# Nanobody mutations against the N-terminal domain of an actinobacterial IF-2

## Target and site

The target was a translation initiation factor IF-2 N-terminal domain-containing protein from Actinomycetota, possibly one domain of a longer chain. IF-2 helps bacteria begin protein synthesis.

Target sequence: MAKTRVSSLAKEFGMTSKELIGYLDDMKITGKTPSSSLEDVFVQMVRKKLAPVLEERAAELEEKRRAEEEAAAAVEAERAREEEA

The site combined short strands (K3, L38, E39), loops (M1, K28, I29, T30, K32) and helical residues (D26, M27, V41, F42, Q44, M45, K48, K49). It therefore offered greasy surface, chiefly I29, L38, V41, F42 and M45, ringed by lysines, with E39 as a nearby acidic group.

The binder was a nanobody, a single antibody domain that contacts its target mainly through three loops, CDR1 to CDR3. Numbering is sequential along each chain.

Starting binder sequence: QVQLQESGGGLVQPGGSLRLSCAASGRLSGNYFMSWFRQAPGKEREFVATANGDGGFTFYADSVQGRFTVSRDNAKNTVYLQMNSLKPEDTAVYYCAITDFSSDSDDKRYWGQGTQVTVSS

Here is the predicted structure of the unmutated complex.
């Protein structure tokens, strides 16, 4: 059976190893460090159980990106209104 | 050491049901999962279902979700696999396994001897 490092899986999920270890502890997959390995069955379990979390994280990042774009547009709009005549 | 003994396999018709048992003997840490795997002839061993030590956290392979239920009797150190709506594709040797997460290195895995399940019309 294949094994996957915690740090590699965390990178795949776009999170820190510390964050992933917290989720693993919640699933009773305890005693892990970033260099620890997980057998494929636990990797599959983690992927399925975290899918909603990963979707929410992706949505939050997209909303943050849009908010940054809107803030930049607001700055440009304010500069346009401050035209020196 | 931990020793595992499966029982409850047999021959059943499609649509039928079986209940597998896996009795564990020896000392277990408080932090382990009891799992069922299966291996059909000519195929790799595949995951079926798992539960943590107290049975409160379970996970199933997609191919058995909704048809198989894993449960535990903590007083007897026994895990069960209730298999309903059996299909010929479920034919395999079913293995019980424990994964013990107490080690700082690789997790320890213990295997049973297996029990045959045959689903045939």
């Amino acid at each position: 059976m294949a094994k996957t490092r915690v740090s590699s899986l965390a990178k795949e999920f776009g999170m820190t190893s510390k964050e992933l270890i917290g989720y693993l502890d919640d699933m009773k997959i305890t005693g892990k460090t970033p260099s620890s390995s997980l057998e494929d069955v636990f990797v599959q379990m983690v992927r399925k159980k975290l899918a909603p979390v990963l979707e929410e994280r992706a949505a939050e990042l997209e909303e943050k990106r849009r908010a940054e774009e809107e803030a930049a547009a607001a700055v440009e709009a304010e500069r346009a209104r401050e035209e020196e005549a | 050491q931990v020793q595992l003994q499966e029982s409850g396999g047999g021959l059943v018709q499609p649509g039928g049901s079986l209940r597998l048992s896996c009795a564990a003997s020896g000392r277990l840490s408080g932090n382990y999962f009891m799992s069922w795997f299966r291996q059909a002839p000519g195929k790799e061993r595949e995951f079926v279902a798992t539960a943590n030590g107290d049975g409160g956290f379970t996970f199933y392979a997609d191919s058995v979700q909704g048809r198989f239920t894993v449960s535990r009797d903590n007083a007897k150190n026994t895990v069960y696999l209730q298999m309903n709506s059996l299909k010929p594709e479920d034919t395999a040797v079913y293995y019980c396994a424990i994964t013990d997460f107490s080690s700082d290195s690789d997790d320890k895995r213990y295997w049973g001897q297996g029990t045959q399940v045959t689903v045939s019309s």

In the starting model, binder F33 (CDR1), F57 and F59 (CDR2) and F101 (CDR3) covered the greasy surface. Binder D62, D107 and R109 formed salt bridges with target K48, K32 and E39 respectively. Structures and binding outcomes alike were computed; nothing here was measured in a laboratory.

Each candidate was compared with the parent, the best design at that point.

## F33I + F101H

The first candidate carried F33I in CDR1 and F101H in CDR3. Assuming the binder acquired both mutations, the complex with the target was predicted to be less stable, and the parent was kept. In the parent, F33 lay against target K28, I29, F42 and M45, while F101 covered I29, K32 and F42. Neither I33 nor H101 was placed reliably enough to read its contacts. A plausible reason is the loss of two phenylalanine rings from a greasy surface, though the pair does not show which mutation mattered more.

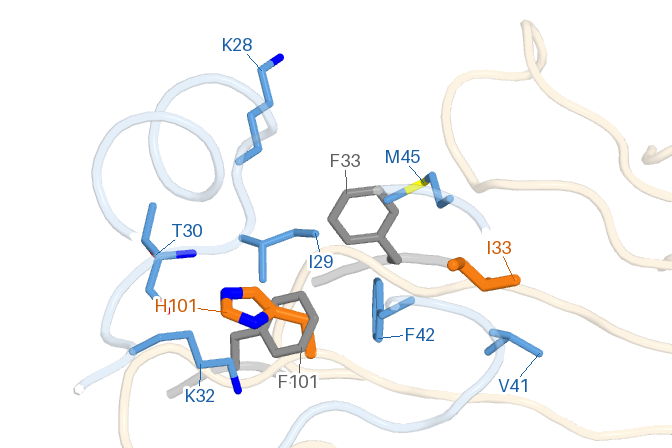
Close-up of F33I and F101H near target residues K28, I29, T30, K32, V41, F42 and M45, with the old side chains gray, the new ones orange and the target's residues blue. The close-ups each come from a single predicted structure, whose polar contacts are dashed; a bond that most other predictions lack is treated as absent in the text.

## F33L

This candidate changed only CDR1 position 33, by F33L. For this variant, the predicted strength of binding shrank, and the parent stayed in place. F33 had rested on target K28, I29, F42 and M45; the position of L33 was too uncertain for its contacts to be read. Leucine is greasy but has no aromatic ring, so the result suggests that greasiness alone was not enough here.

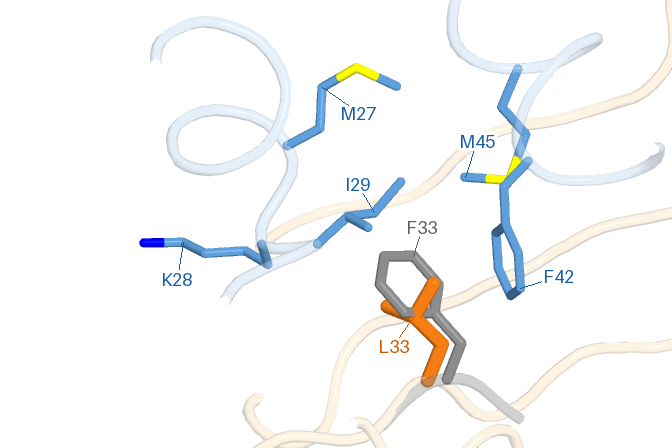
Close-up of F33L with target residues M27, K28, I29, F42 and M45.

## F33Y

The mutation F33Y kept the aromatic ring at position 33 and added a hydroxyl group. It probably improved binding, according to the prediction, and was carried forward into the new parent. Y33 still lay against target K28, F42 and M45. It gave up the contact with I29, but its side chain gained a hydrogen bond to the backbone of M27. The likely advantage was a ring that stayed on the greasy surface while its polar end found a partner.

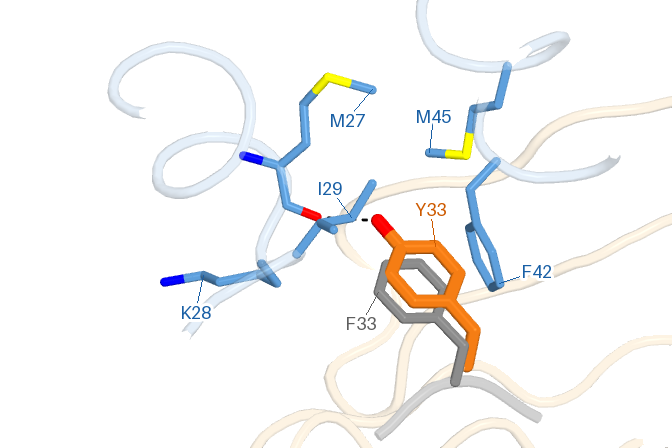
Close-up of F33Y with target residues M27, K28, I29, F42 and M45.

## T99R

The next candidate introduced T99R in CDR3. In this binder, T99R was predicted not to alter binding appreciably, and the parent was retained. T99 had touched only target F42. R99 kept that contact, reached E39 and formed a salt bridge with it, and F101 gained contact with L38. However, R99 also sat close to K32, which carries the same charge, and binder D107 lost its salt bridge with K32. These charge gains and losses may have roughly cancelled.

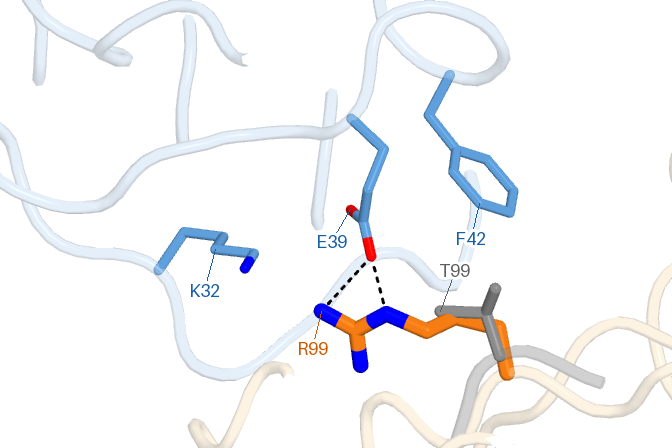
Close-up of T99R with target residues K32, E39 and F42.

## T99Y + R109F

Two CDR3 positions changed together, T99Y and R109F. Assuming the binder acquired both, the complex was predicted to be about as stable as before, so neither was kept. Y99 touched target E39 and F42 and formed a hydrogen bond with K32. F109 still lay against E39 but could not replace the salt bridge that R109 had made there. Elsewhere, N31 gained a hydrogen bond to the backbone of K28, while D107 lost its salt bridge with K32. New polar and aromatic contacts probably offset the lost charge pairs.

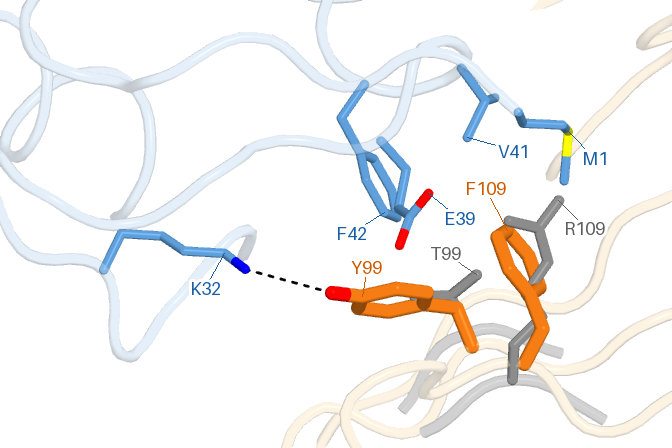
Close-up of T99Y and R109F with target residues M1, K32, E39, V41 and F42.

## T99R + R109F

This candidate joined T99R to R109F. For the double variant, the predicted strength of binding grew, and both mutations entered the new parent. R99 contacted target F42 and formed a salt bridge with E39, the residue that R109 had previously paired with. F109 then spread over M1, E39, V41 and F42, and F101 also reached L38. R99 remained near the like-charged K32. The inference is that the pair kept a positive partner for E39 while adding a greasy ring beside it. T99R alone had been roughly neutral, and R109F was never tested alone, so the gain belongs to the combination.

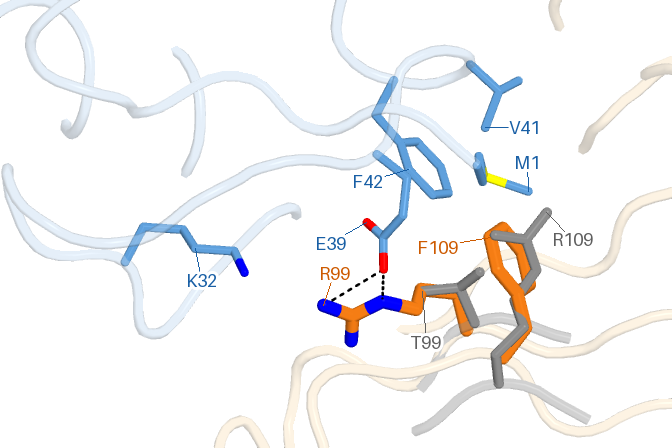
Close-up of T99R and R109F with target residues M1, K32, E39, V41 and F42.

## F59Y

In CDR2, F59Y added a hydroxyl group to an aromatic side chain. The mutation probably made no difference to binding, by the model's estimate, and was not carried forward. Both F59 and Y59 lay against target Q44, M45 and K48. The two side chains are close in size and share an aromatic ring, which fits the level result.

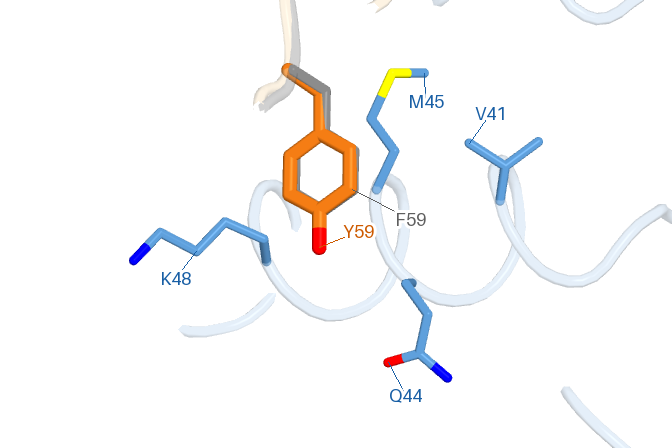
Close-up of F59Y with target residues V41, Q44, M45 and K48.

## Y33F + F59W

This candidate returned position 33 to phenylalanine through Y33F and enlarged the CDR2 ring through F59W. In this binder, the pair was predicted to reduce binding greatly, and the parent was kept. F33 lost the hydrogen bond to the backbone of target M27 and the contact with M45, though it regained I29. W59 touched M45 and K48 but no longer Q44. The hydrogen bond from the backbone of T58 to K49 also disappeared. The lost polar contact at position 33 may have contributed, but the two effects cannot be separated.

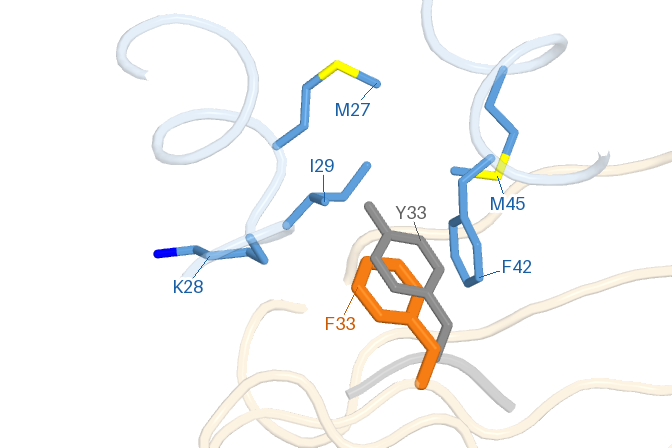
Close-up of Y33F with target residues M27, K28, I29, F42 and M45.

## Y33F + F101S

Here Y33F was paired with F101S in CDR3. Assuming the binder acquired both, the complex was predicted to be far less stable, and neither was adopted. F101 had covered target I29, T30, K32, L38 and F42, with a hydrogen bond from its backbone to T30. S101 had no lasting contact with the target. F33 again lacked the hydrogen bond to the backbone of M27. A small, polar serine could not fill the place of a large greasy ring, which is a likely part of the loss, although Y33F may have added to it.

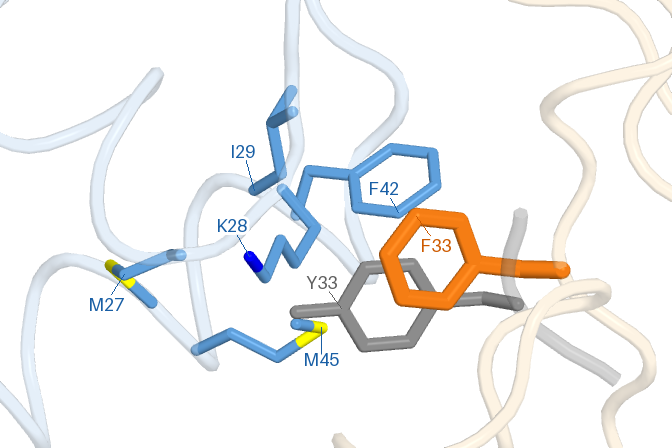
Close-up of Y33F with target residues M27, K28, I29, F42 and M45.

## N52S + F57I

Two CDR2 mutations, N52S and F57I, were tried together. For this variant, the predicted strength of binding persisted at about the parent's level, and the parent was retained. N52 and S52 both made only marginal contact with target K28. F57 had touched D26 and M27; I57 kept M27 alone. Binder D54 gained a salt bridge with K28, which may have compensated for the smaller side chain at position 57.

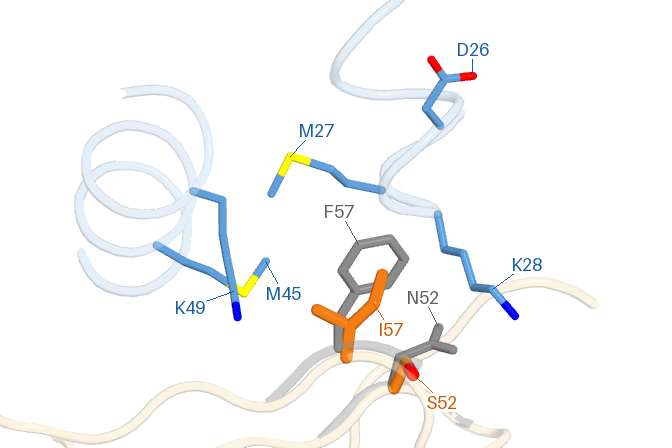
Close-up of N52S and F57I with target residues D26, M27, K28, M45 and K49.

## G30R + Y33P

In CDR1, G30R was combined with Y33P. The pair probably impaired binding severely, according to the prediction, and was not carried forward. Neither G30 nor R30 had a stable contact with the target. Y33 had touched target K28, F42 and M45 and bonded to the backbone of M27, whereas P33 touched only F42. The hydrogen bonds from N31 to T30 and from the T58 backbone to K49 were also lost. Proline has neither an aromatic ring nor a hydroxyl group, so Y33P plausibly accounts for some of the damage, but G30R was not tested alone.

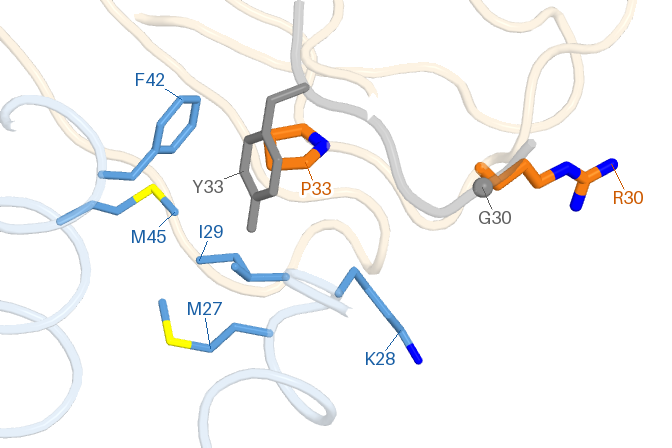
Close-up of G30R and Y33P with target residues M27, K28, I29, F42 and M45.

## F101Y

This candidate made the single CDR3 mutation F101Y. In this binder, it was predicted to reduce binding, and the parent stayed in place. Y101 kept its contacts with target I29, K32, L38 and F42 and the backbone hydrogen bond to T30. It lost side-chain packing against T30 but gained a hydrogen bond with E39. These contacts do not clearly explain the decline; one possibility is that the added hydroxyl group was costly to place in greasy surroundings.

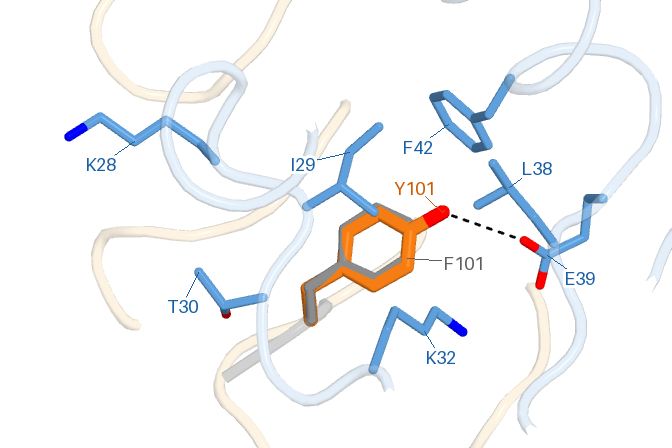
Close-up of F101Y with target residues K28, I29, T30, K32, L38, E39 and F42.

## F57S + F101Y

F101Y was next joined by F57S in CDR2. Assuming the binder acquired both, the complex was predicted to be less stable, and the parent was kept. F57 had rested on target D26 and M27, while S57 made only slight contact with K49. Y101 again bonded with E39, but it no longer touched F42, and F109 lost V41. F101Y alone had already lowered the prediction, so the share due to F57S remains unknown, though its smaller side chain did cover less of the target.

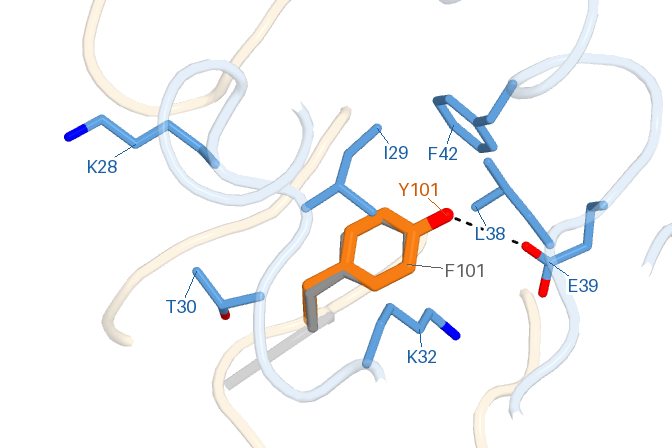
Close-up of F101Y with target residues K28, I29, T30, K32, L38, E39 and F42.

## F59I

The single mutation F59I replaced the CDR2 ring with a branched greasy side chain. For this variant, the predicted strength of binding shrank sharply, and the mutation was dropped. I59 still touched target M45 and K48 but lost Q44. The T58 backbone hydrogen bond to K49 vanished, as did contacts of F101 with T30 and F109 with V41. Since tyrosine had been tolerated here, the missing aromatic ring is the likeliest cause.

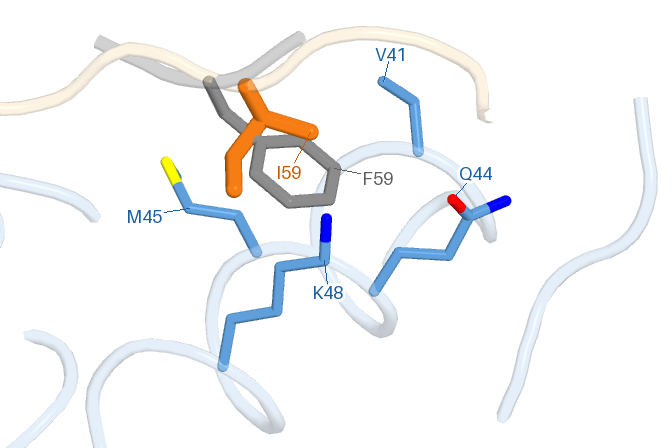
Close-up of F59I with target residues V41, Q44, M45 and K48.

## T50S + F101L

This candidate combined T50S in CDR2 with F101L in CDR3. The pair probably impaired binding by a wide margin, by the model's estimate, and the parent was retained. T50 and S50 alike only grazed target M45. L101 kept I29 and F42 but lost T30, K32 and L38, along with the backbone hydrogen bond to T30. D107 also lost its salt bridge with K32. Leucine's smaller, non-aromatic side chain plausibly covered too little of the site, although T50S was not isolated.

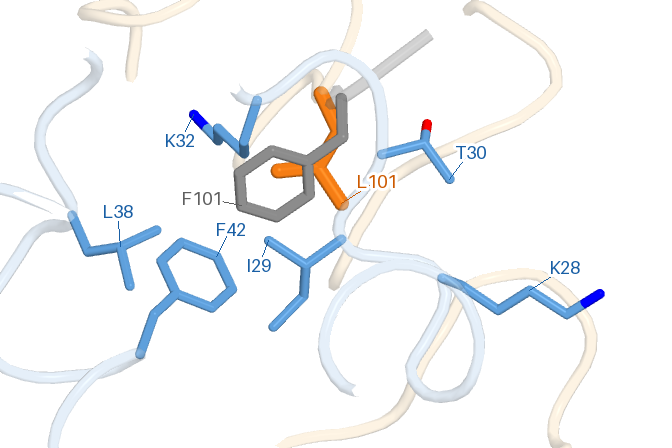
Close-up of F101L with target residues I29, T30, K32, L38, F42 and K28.

## F101N + F109E

Two CDR3 rings were replaced at once by F101N and F109E. In this binder, the pair was predicted to reduce binding greatly, and neither mutation was adopted. F101 had covered target I29, T30, K32, L38 and F42, and F109 had covered M1, E39, V41 and F42. Neither replacement had a dependable modelled position. Both put polar groups where greasy rings had been, and E109 carried the same charge as nearby E39, which offers a reasonable explanation without dividing the blame.

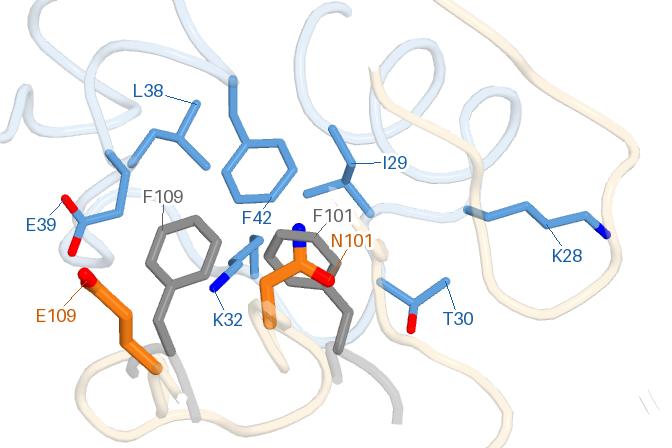
Close-up of F101N and F109E with target residues K28, I29, T30, K32, L38, E39 and F42.

## Final design

The best design was the parent carrying F33Y, T99R and R109F. It was predicted to bind far better than the starting binder, with moderate confidence in its modelled interface.

Final binder sequence: QVQLQESGGGLVQPGGSLRLSCAASGRLSGNYYMSWFRQAPGKEREFVATANGDGGFTFYADSVQGRFTVSRDNAKNTVYLQMNSLKPEDTAVYYCAIRDFSSDSDDKFYWGQGTQVTVSS

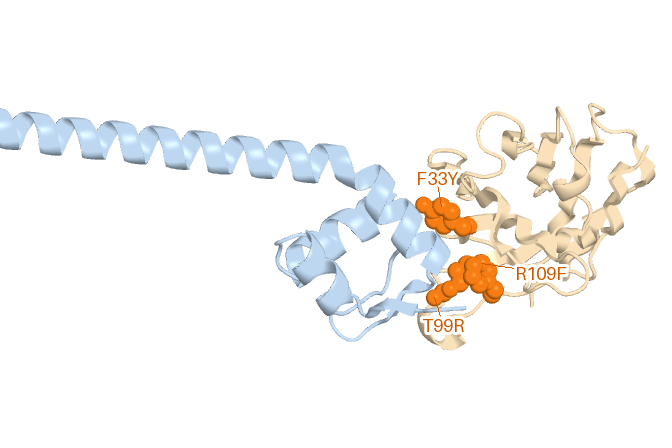
The whole final complex, with the target pale blue, the binder pale orange and the side chains that differ from the start shown as orange spheres.

## What this target wants from a binder

The predictions favored a binder that laid aromatic side chains over the target's greasy surface and matched charges at its edge. At position 33, tyrosine was the best choice tried: its ring covered K28, F42 and M45, and its side chain bonded to the backbone of M27. Leucine was worse than phenylalanine, and isoleucine and proline appeared only in losing pairs.

Position 101 called for phenylalanine, against I29, T30, K32, L38 and F42. Even tyrosine lowered the prediction, and histidine, serine, leucine and asparagine all fell in pairs that did worse. Position 59 needed an aromatic ring against M45 and K48. Phenylalanine and tyrosine were equivalent, isoleucine was far worse, and tryptophan remains unclear because it was tested only alongside Y33F.

Positions 99 and 109 worked best as a pair, with arginine facing E39 and phenylalanine covering M1, V41 and F42. Glutamate at 109 is best avoided beside E39, though it was tested only together with F101N. Position 57 seemed more forgiving, since isoleucine held level alongside N52S.

The target's lysines favored acidic partners, as with binder D107 and K32, though that aspartate was never mutated. Overall, the predictions advise against trading the central rings for small, polar or merely greasy side chains.